Target, a bacterial NIPSNAP domain-containing protein: MITVVRTFDVQHGKLQEAIAWATKMAAYQKETGSPSQPSVVRNINGAIDQLYYVVNWESLAIWEEWIKKGRQDPQLQQLLAERDTVFVAETVNLYETVG
Starting binder, an antibody Fv with chains HC and LC, each numbered sequentially: VH: EVQLVESGGVLVKPGGSLKLSCAASGFKFEKFNMSWVRQTPEKRLEWVATIGSDGGRTYYTDDVKGRFTVSRDNARNNLFLQMSHLRSEDTGIYYCSRLSLTQGFEFWGRGTTLTVSS VL: DIQMTQSPTSLSVSVGETVTITCRISENIDDYLAWYQQKEGKSPQLLVYAADFLGDGVPSRFSGSGSGTQYSLKINSLQSEDFGNYYCQHYVSRPWTFGGGTKVEIK

Modelled complex:
């Protein structure tokens, strides 16, 4: 199992807009039949405003197929473009389940 | 039309200080993240610094941390890079760029040349 | 840091030929990969973003492809204005790094 964690650095004062965006992204993923469902969480302990978009995938291949499929969808591309007004940076980490 | 015009690059001795400027036009500057990217004499490209649209968050490549400060004036549509303790390896062409999480460095200025030499 | 290995380092080609440039990356970058063109004496210009999307105004003879740790830029029927340097770049995590460049020059 592969866990993909997208960590977003939120623009100062934009946390509610960031949560709204991530909620729209999660709804998009659900509505388009994703084999995996996202969790949207934020750091509440000692960190700057960061938002985490967490998805567990059965395999790397399934995740890569989802990414490729979404790249053909203009609706997704428009939603992704909205990130620039809300976030300064994104970091993507891929984790493999080992236990 | 997006335009980015850098200025302030000159010859400076090692250990010196310099402030680069970038004048932006053709877009709502205050809505966008901005970056500095440099090109070495060997033609390698290196990300230098990024600043969030409101100026509240800044990021630096490790090589320049503690020596360079990126800032912006949204009222005047200017991006700045304050440099100190300059080294010969800081020599290069400095570009300002509009940064997008989707498109990367989507627009580049014309560049300004910094030479750090005795 | 994510290492980016661009190949070939240089190409000598004629107008009308098809060119392929490859970028190998040390880690999976989630298709956060861009290609830039830099003509002699000019600044870089975005050609491709997100692995296979063309930047605004970029001719359709350019195309990007790949996934995971290997990506390619293809120039179909190369034109005289296409000579110059090409760079890949990832923007998945800081520090954002560039490939070493590929010089495409006239044969």
């Amino acid at each position: 199992m592969i866990t993909v964690v997208r960590t977003f650095d939120v623009q100062h004062g934009k946390l509610q807009e960031a949560i709204a965006w991530a909620t729209k992204m999660a709804a998009y993923q659900k509505e388009t039949g994703s084999p995996s469902q996202p969790s949207v969480v934020r750091n509440i302990n000692g960190a700057i405003d960061q938002l985490y978009y967490v998805v567990n995938w059965e395999s790397l291949a399934i995740w890569e197929e989802w990414i490729k499929k979404g790249r053909q969808d203009p609706q997704l591309q428009q939603l992704l473009a909205e990130r620039d007004t809300v976030f300064v940076a994104e970091t993507v980490n891929l984790y493999e389940t080992v236990g | 039309e997006v335009q980015l015009v850098e200025s302030g690059g000159v010859l400076v001795k090692p250990g010196g200080s310099l402030k680069l400027s970038c004048a932006a036009s053709g877009f709502k500057f205050e809505k966008f993240n901005m970056s500095w990217v440099r090109q070495t004499p060997e033609k390698r490209l290196e990300w230098v610094a990024t600043i969030g649209s409101d100026g509240g968050r800044t990021y630096y490549t490790d090589d320049v941390k503690g020596r360079f400060t990126v800032s912006r004036d949204n009222a005047r549509n200017n991006l700045f890079l304050q440099m100190s303790h300059l080294r010969s390896e800081d020599t290069g062409i400095y570009y300002c760029s509009r940064l997008s999480l989707t498109q990367g460095f989507e627009f580049w200025g014309r560049g300004t040349t910094l030479t750090v030499s005795s | 840091d994510i290492q980016m290995t661009q190949s070939p380092t240089s190409l000598s080609v004629s107008v009308g030929e098809t060119v392929t440039i490859t970028c190998r990356i040390s880690e999976n970058i989630d298709d956060y990969l861009a290609w830039y063109q830099q003509k002699e004496g000019k600044s870089p210009q975005l050609l491709v973003y997100a692995a296979d999307f063309l930047g605004d105004g970029v001719p359709s003879r350019f195309s990007g492809s790949g996934s995971g740790t290997q990506y390619s830029l293809k120039i179909n029927s190369l034109q005289s204005e296409d000579f110059g340097n090409y760079y890949c770049q990832h923007y998945v995590s800081r520090p954002w790094t560039f490939g070493g460049g590929t010089k495409v020059e006239i044969k």
Every structure and every binding effect described here was computed, not observed at the bench.

## HC G52W/S100N

Gly52, in CDR-H2, only grazed target Gln11 and Val88. Ser100, in CDR-H3, hydrogen-bonded target Asp84. The design put a large aromatic side chain at the first position and a longer polar one at the second.

Bearing the G52W/S100N substitution, the binder was predicted to bind the target far less strongly. The parent stood. The model gave no trustworthy pose, so the new contacts are unknown. Tryptophan's bulk, where glycine had no side chain, may be the problem, but the swaps were not separated.

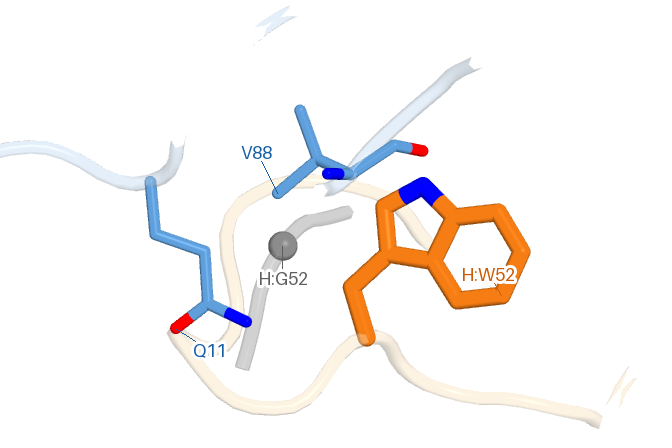
HC G52W beside target Gln11 and Val88, with the old side chain in gray, the new one in orange and target residues in blue. Throughout, dashed lines are the polar contacts of just the one model drawn; a bond that most other predictions lack is treated as absent in the text.

## HC G52L with LC Y49S

This design returned to HC Gly52 and its light touch on target Gln11 and Val88, now with leucine. Its partner swap trimmed LC Tyr49, a framework residue with no steady contact to the target, down to serine.

Model output for G52L/Y49S: severely impaired binding to the target, as a prediction. The parent was kept. Again no reliable pose emerged. Added bulk at HC 52 could account for it, though losing the LC tyrosine might have contributed.

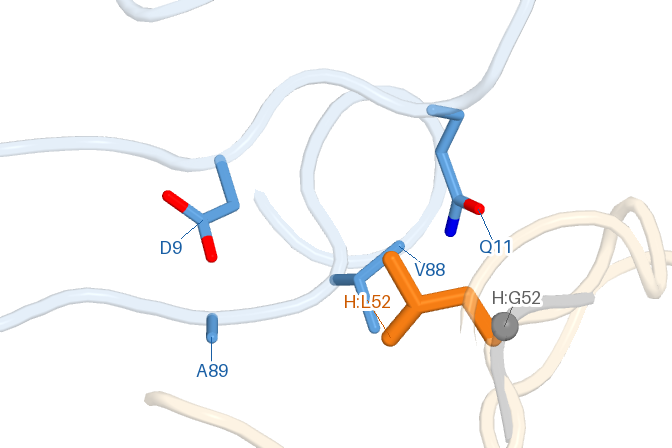
HC G52L laid onto the earlier design's pose, near target Asp9, Gln11, Val88 and Ala89.

## HC D54S

Asp54, in CDR-H2, brushed target Gln11 and His12 without a firm contact. The swap to serine removed its negative charge and shortened it.

Evaluated D54S. This binder was predicted to bind about as strongly as the parent, which was retained. Ser54 brushed the same two target residues. With so little contact before or after, a small effect is unsurprising.

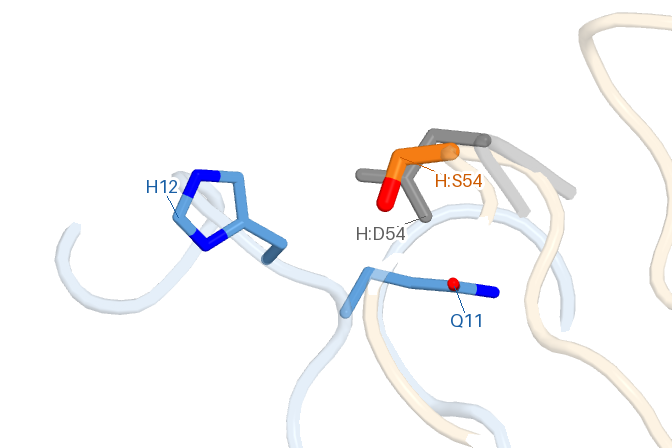
HC D54S beside target Gln11 and His12.

## HC G52N with LC A50V

Asparagine was placed at HC Gly52, a smaller and more polar choice than tryptophan or leucine. In CDR-L2, LC Ala50, whose backbone hydrogen-bonded target Arg71, became valine.

Swapping in G52N/A50V was predicted to leave a much weaker binder of the target, so the parent did not change. The model could not settle on a pose. Three different side chains at HC 52 had now coincided with large predicted losses, which suggests little room beyond glycine. Each came with a partner, however, so this remains an inference.

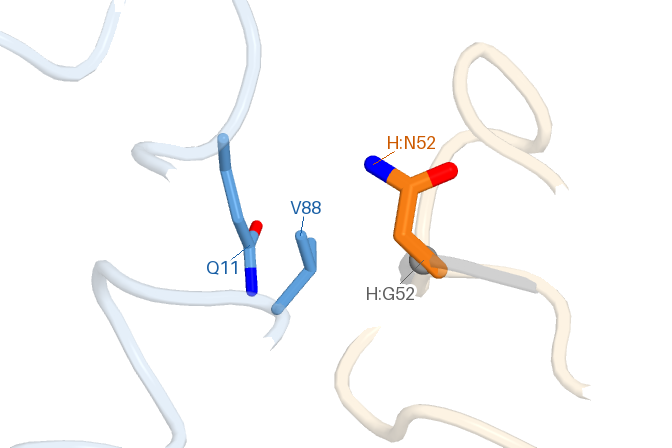
HC G52N near target Gln11 and Val88.

## LC A51P

Ala51, in CDR-L2, made only slight contact with target Arg71. Proline is larger and more rigid.

Bearing the A51P substitution, the binder was predicted to bind the target with about unchanged strength. The swap was not carried forward. Pro51 packed against target Arg71, LC Asp31 packed on target Ile67, and the backbone of LC Gly66 hydrogen-bonded Arg71. Meanwhile, LC Phe53 lost its packing on that arginine. The contacts seem to have been traded rather than simply added.

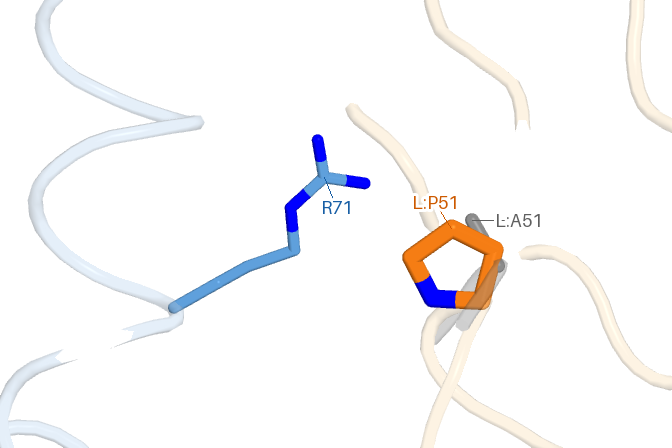
LC A51P beside target Arg71.

## HC N33D/L101N

Asn33, in CDR-H1, hydrogen-bonded target Gln11 and the backbone of target Phe87, and packed on Val88. Leu101, in CDR-H3, packed on target Arg83 and Ala89, while its backbone hydrogen-bonded Asp84. The design made the first residue acidic and the second polar.

Model output for N33D/L101N: greatly impaired binding to the target, as a prediction. The parent remained. No dependable pose was available. A new negative charge at 33 and the loss of a greasy side chain at 101 are both plausible causes, and this design cannot separate them.

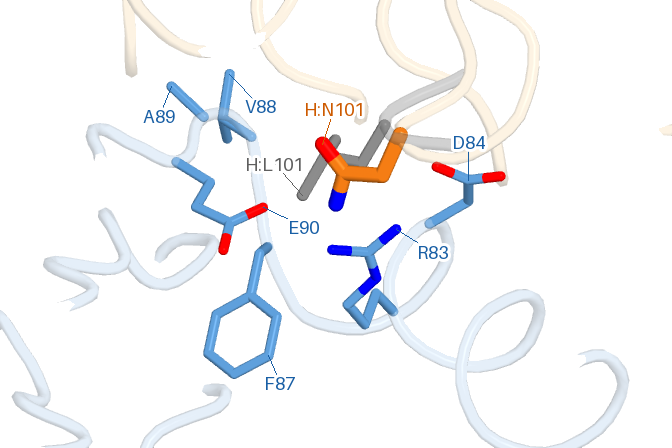
HC L101N laid onto the earlier design's pose, near target Arg83, Asp84, Phe87, Val88, Ala89 and Glu90.

## HC N33Y/L99W

Asn33, with the same hydrogen bonds and packing as before, was now exchanged for a much larger tyrosine. Leu99, in CDR-H3, touched target Val88 only lightly and became tryptophan.

Evaluated N33Y/L99W. This binder was predicted to bind much more weakly than the parent, which stayed in place. The modelled pose was too uncertain to read. Two bulky aromatics may have crowded the site, but their effects cannot be divided.

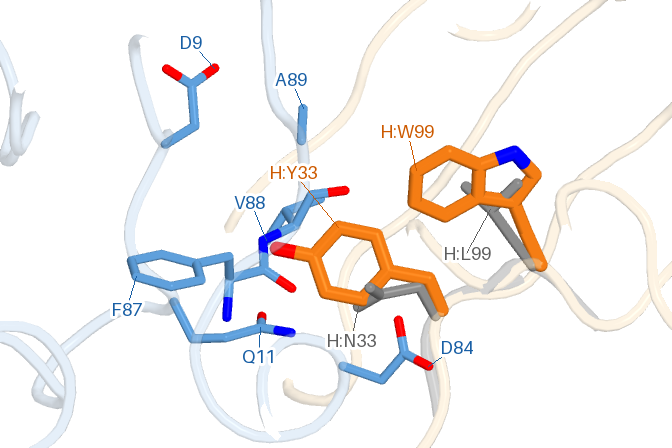
HC N33Y and L99W laid onto the earlier design's pose, near target Asp9, Gln11, Asp84, Phe87, Val88 and Ala89.

## HC R57S with LC F53D

Arg57, in CDR-H2, formed a salt bridge with target Asp9, hydrogen-bonded the backbones of Val10 and Asp49, and packed on Asp9, Val10 and Val88. LC Phe53, in CDR-L2, packed on target Arg71 and Gln77. They became serine and aspartate.

Swapping in R57S/F53D was predicted to leave a weaker binder of the target, and the parent was retained. Ser57 kept just a hydrogen bond to the backbone of target His12, while LC Asp53 gained a salt bridge with Arg71. HC Ser53, Tyr59 and Thr102 each lost a hydrogen bond to the target. Losing arginine's positive charge beside Asp9 probably hurt, though the LC swap may have added to the drop.

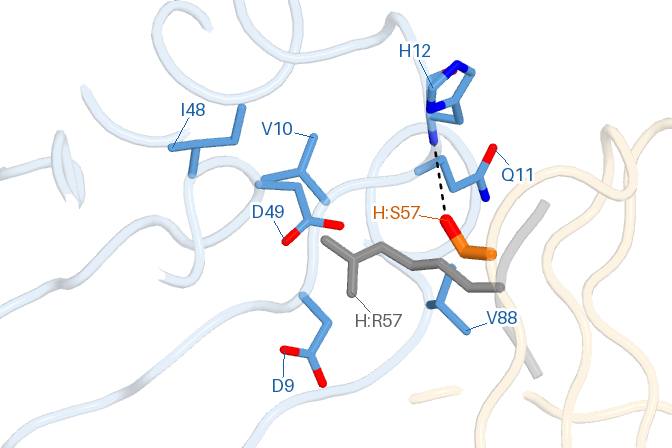
HC R57S near target Asp9, Val10, Gln11, His12, Ile48, Asp49 and Val88.

## HC L99F with LC Y32K

HC Leu99 still made only light contact with target Val88. LC Tyr32, in CDR-L1, hydrogen-bonded target Arg83 and Glu90 and packed on Glu90. The design introduced phenylalanine and lysine.

Bearing the L99F/Y32K substitution, the binder was predicted to bind the target more strongly. It became the new parent, with both swaps. Lys32 formed a salt bridge with Glu90, despite sitting near the like-charged Arg6 and Arg83. Phe99 only skimmed Asp84 and Val88. The new charge pairing is a reasonable explanation, but Phe99 may have helped.

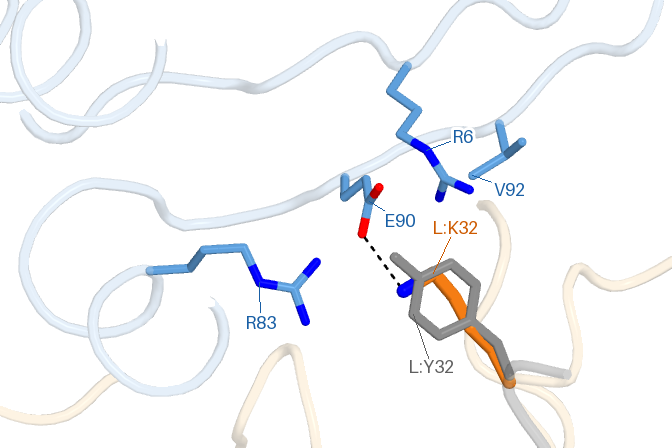
LC Y32K near target Arg6, Arg83, Glu90 and Val92.

## HC R57K

In the new parent, Arg57 bridged to both target Asp9 and Asp49, hydrogen-bonded the backbones of Val10 and Asp49, and packed on Asp9 and Val88. Lysine kept the positive charge.

Model output for R57K: essentially unaltered binding to the target, as a prediction. The parent kept its arginine. Lys57 held the salt bridge with Asp49 and packed on Asp49 and Val88, but lost the Asp9 contacts and the backbone hydrogen bonds. Retaining positive charge near these acids may have been enough.

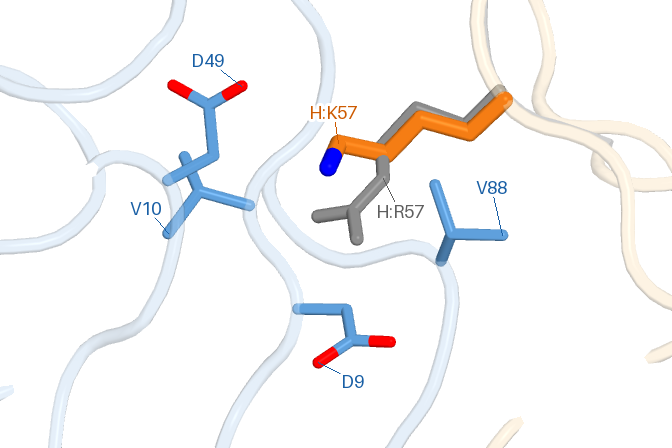
HC R57K near target Asp9, Val10, Asp49 and Val88.

## LC V92T

Val92, in CDR-L3, packed on the target's own Val92. Threonine is similar in size but more polar.

Evaluated V92T. This binder was predicted to bind about as strongly as the parent, and valine stayed. Thr92 only grazed target Glu90 and Val92, while HC Arg57 gained packing on Asp49. The similar size of the two side chains may explain the tolerance.

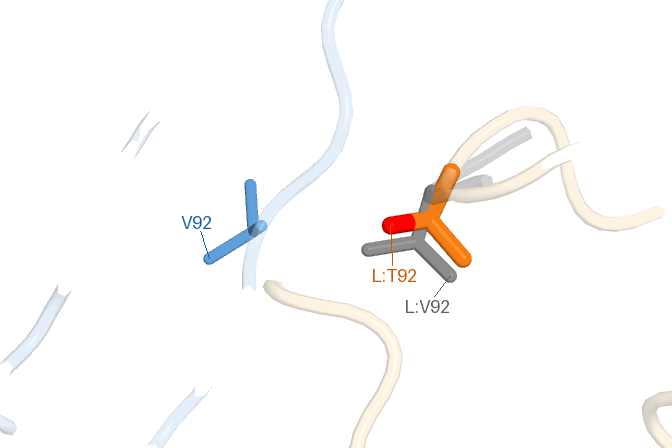
LC V92T beside target Val92.

## HC S53E with LC F53I

HC Ser53, in CDR-H2, hydrogen-bonded target Gln11 through both backbone and side chain. LC Phe53 packed on target Arg71 and Gln77. The swaps were to glutamate and isoleucine.

Swapping in S53E/F53I was predicted to leave an about equally good binder of the target; neither swap was kept. Glu53 retained the backbone hydrogen bond, packed on Gln11 and bridged to target Lys14. HC Arg57, however, lost its salt bridge with Asp9, and LC Ile53 made only faint contact. The gains and losses may have cancelled out.

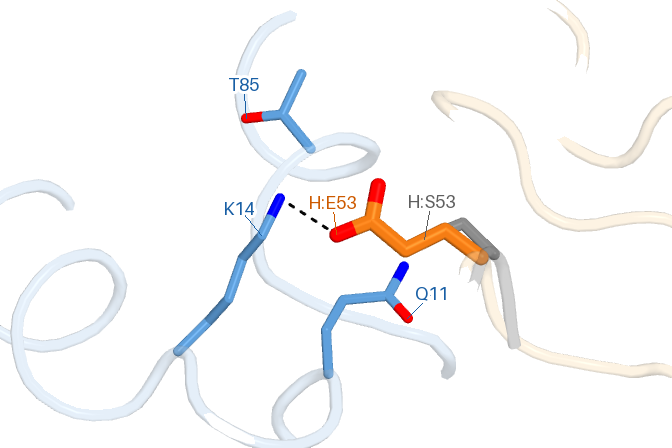
HC S53E near target Gln11, Lys14 and Thr85.

## LC S93N

Ser93, in CDR-L3, packed on target Thr91. Asparagine offered a longer polar side chain.

Bearing the S93N substitution, the binder was predicted to bind the target more strongly, and Asn93 entered the parent. It kept the Thr91 packing and added a hydrogen bond to the backbone of target Val92. Other contacts shifted both ways: HC Arg57 lost its salt bridge with Asp49, while LC Asn28 regained a hydrogen bond to Glu64. As the only swap, S93N earns the predicted gain, likely through its extra polar reach.

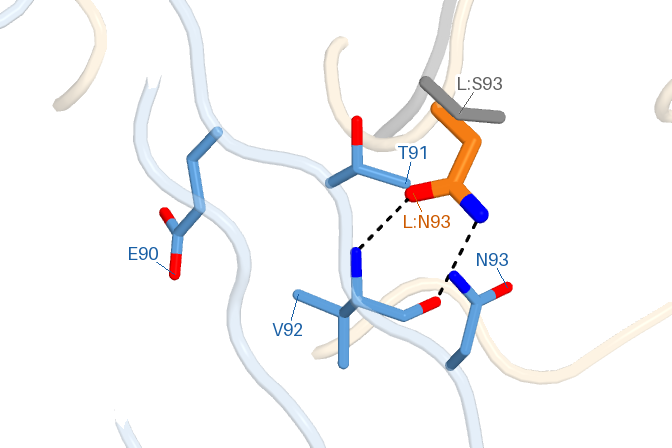
LC S93N near target Glu90, Thr91, Val92 and Asn93.

## HC S53L with LC D31Y

HC Ser53 still made its two kinds of hydrogen bond to target Gln11. LC Asp31, in CDR-L1, packed on target Ile67 and bridged to Arg71. They became leucine and tyrosine.

Model output for S53L/D31Y: improved binding to the target, as a prediction. Both swaps joined the parent. Leu53 kept the backbone hydrogen bond and packed on Gln11, while Tyr31 packed on Ile67 and Arg71. HC Arg57 regained its salt bridge with Asp49, and HC Asp54 hydrogen-bonded His12. Tyrosine's broad aromatic surface may suit Ile67, but the gain belongs to the pair.

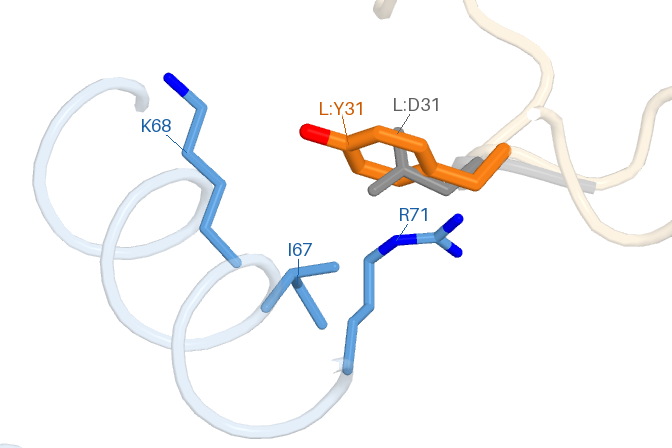
LC D31Y near target Ile67, Lys68 and Arg71.

## HC D54N

By now Asp54 hydrogen-bonded and packed on target His12. Asparagine kept nearly the same size without the charge.

Evaluated D54N. This binder was predicted to bind about as strongly as the parent, where aspartate remained. Asn54 only skimmed His12, while HC Leu101 gained packing on Asp84. As with serine earlier, the negative charge appeared dispensable.

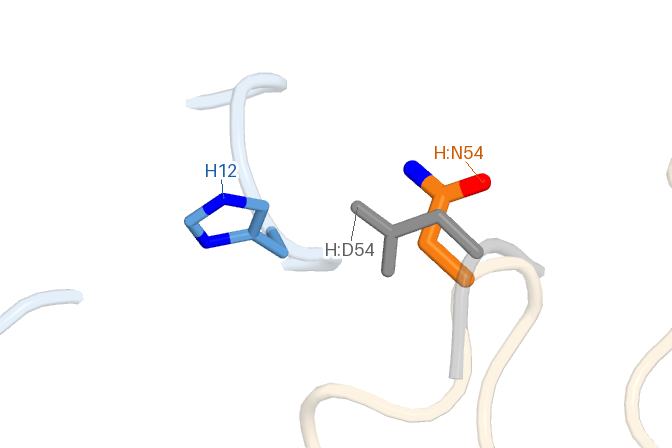
HC D54N beside target His12.

## LC D52F/R94M

Asp52, in CDR-L2, formed a salt bridge with target Arg71; Arg94, in CDR-L3, formed one with Asp9. The design replaced both charges with greasy side chains.

Swapping in D52F/R94M was predicted to leave an about equally good binder of the target, and the parent was unchanged. Phe52 packed on Arg71, but Met94 barely reached Ala89, and LC Tyr31 and Ala50 lost contacts with Arg71. The contacts alone do not explain why so little changed.

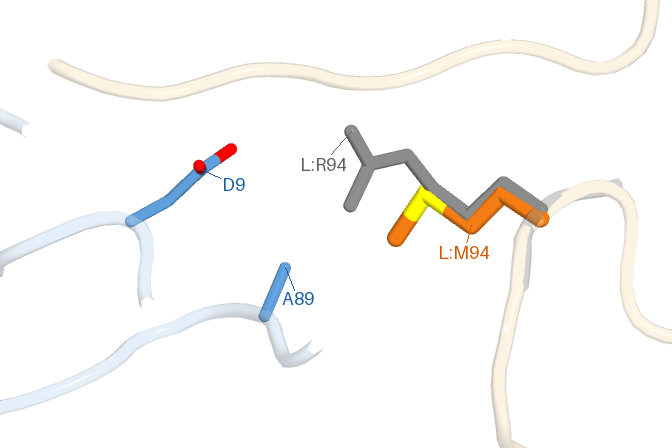
LC R94M near target Asp9 and Ala89.

## The overall best

The best design carried HC S53L/L99F and LC D31Y/Y32K/S93N. It was predicted to bind far more strongly than the start.

Final binder, HC and LC: VH: EVQLVESGGVLVKPGGSLKLSCAASGFKFEKFNMSWVRQTPEKRLEWVATIGLDGGRTYYTDDVKGRFTVSRDNARNNLFLQMSHLRSEDTGIYYCSRFSLTQGFEFWGRGTTLTVSS VL: DIQMTQSPTSLSVSVGETVTITCRISENIDYKLAWYQQKEGKSPQLLVYAADFLGDGVPSRFSGSGSGTQYSLKINSLQSEDFGNYYCQHYVNRPWTFGGGTKVEIK

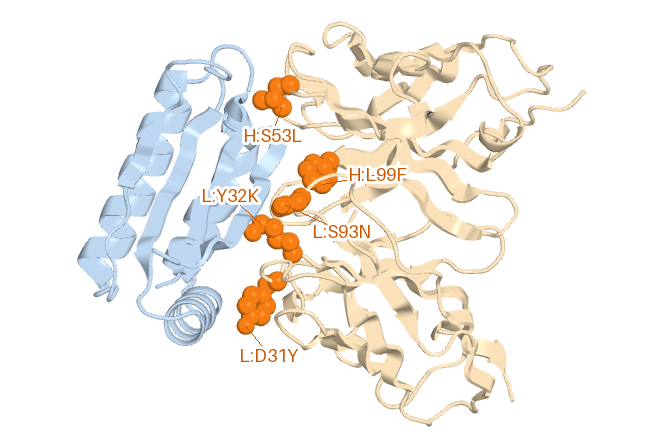
The whole final complex, with the target in pale blue, the binder in pale orange and side chains that differ from the start as orange spheres.

## What this target wants from a binder

The predictions favor a positive charge at HC 57, facing target Asp9 and Asp49: lysine held up where serine, in a paired design, did not. At LC 32, lysine can pair with target Glu90, though its gain came alongside HC L99F. The clearest single lesson is asparagine at LC 93, which packs on Thr91 and reaches the backbone of Val92. Tyrosine at LC 31, against Ile67 and Arg71, and leucine at HC 53, against Gln11, are favored as a pair.

The predictions advise against adding any side chain at HC Gly52, and against acidic or bulky replacements for HC Asn33, which hydrogen-bonds Gln11 and the Phe87 backbone. Partner swaps leave some doubt in both cases. HC Leu101 is best kept greasy, on thinner evidence. HC 54, LC 51 and LC 92 look forgiving, so effort there is expected to return little.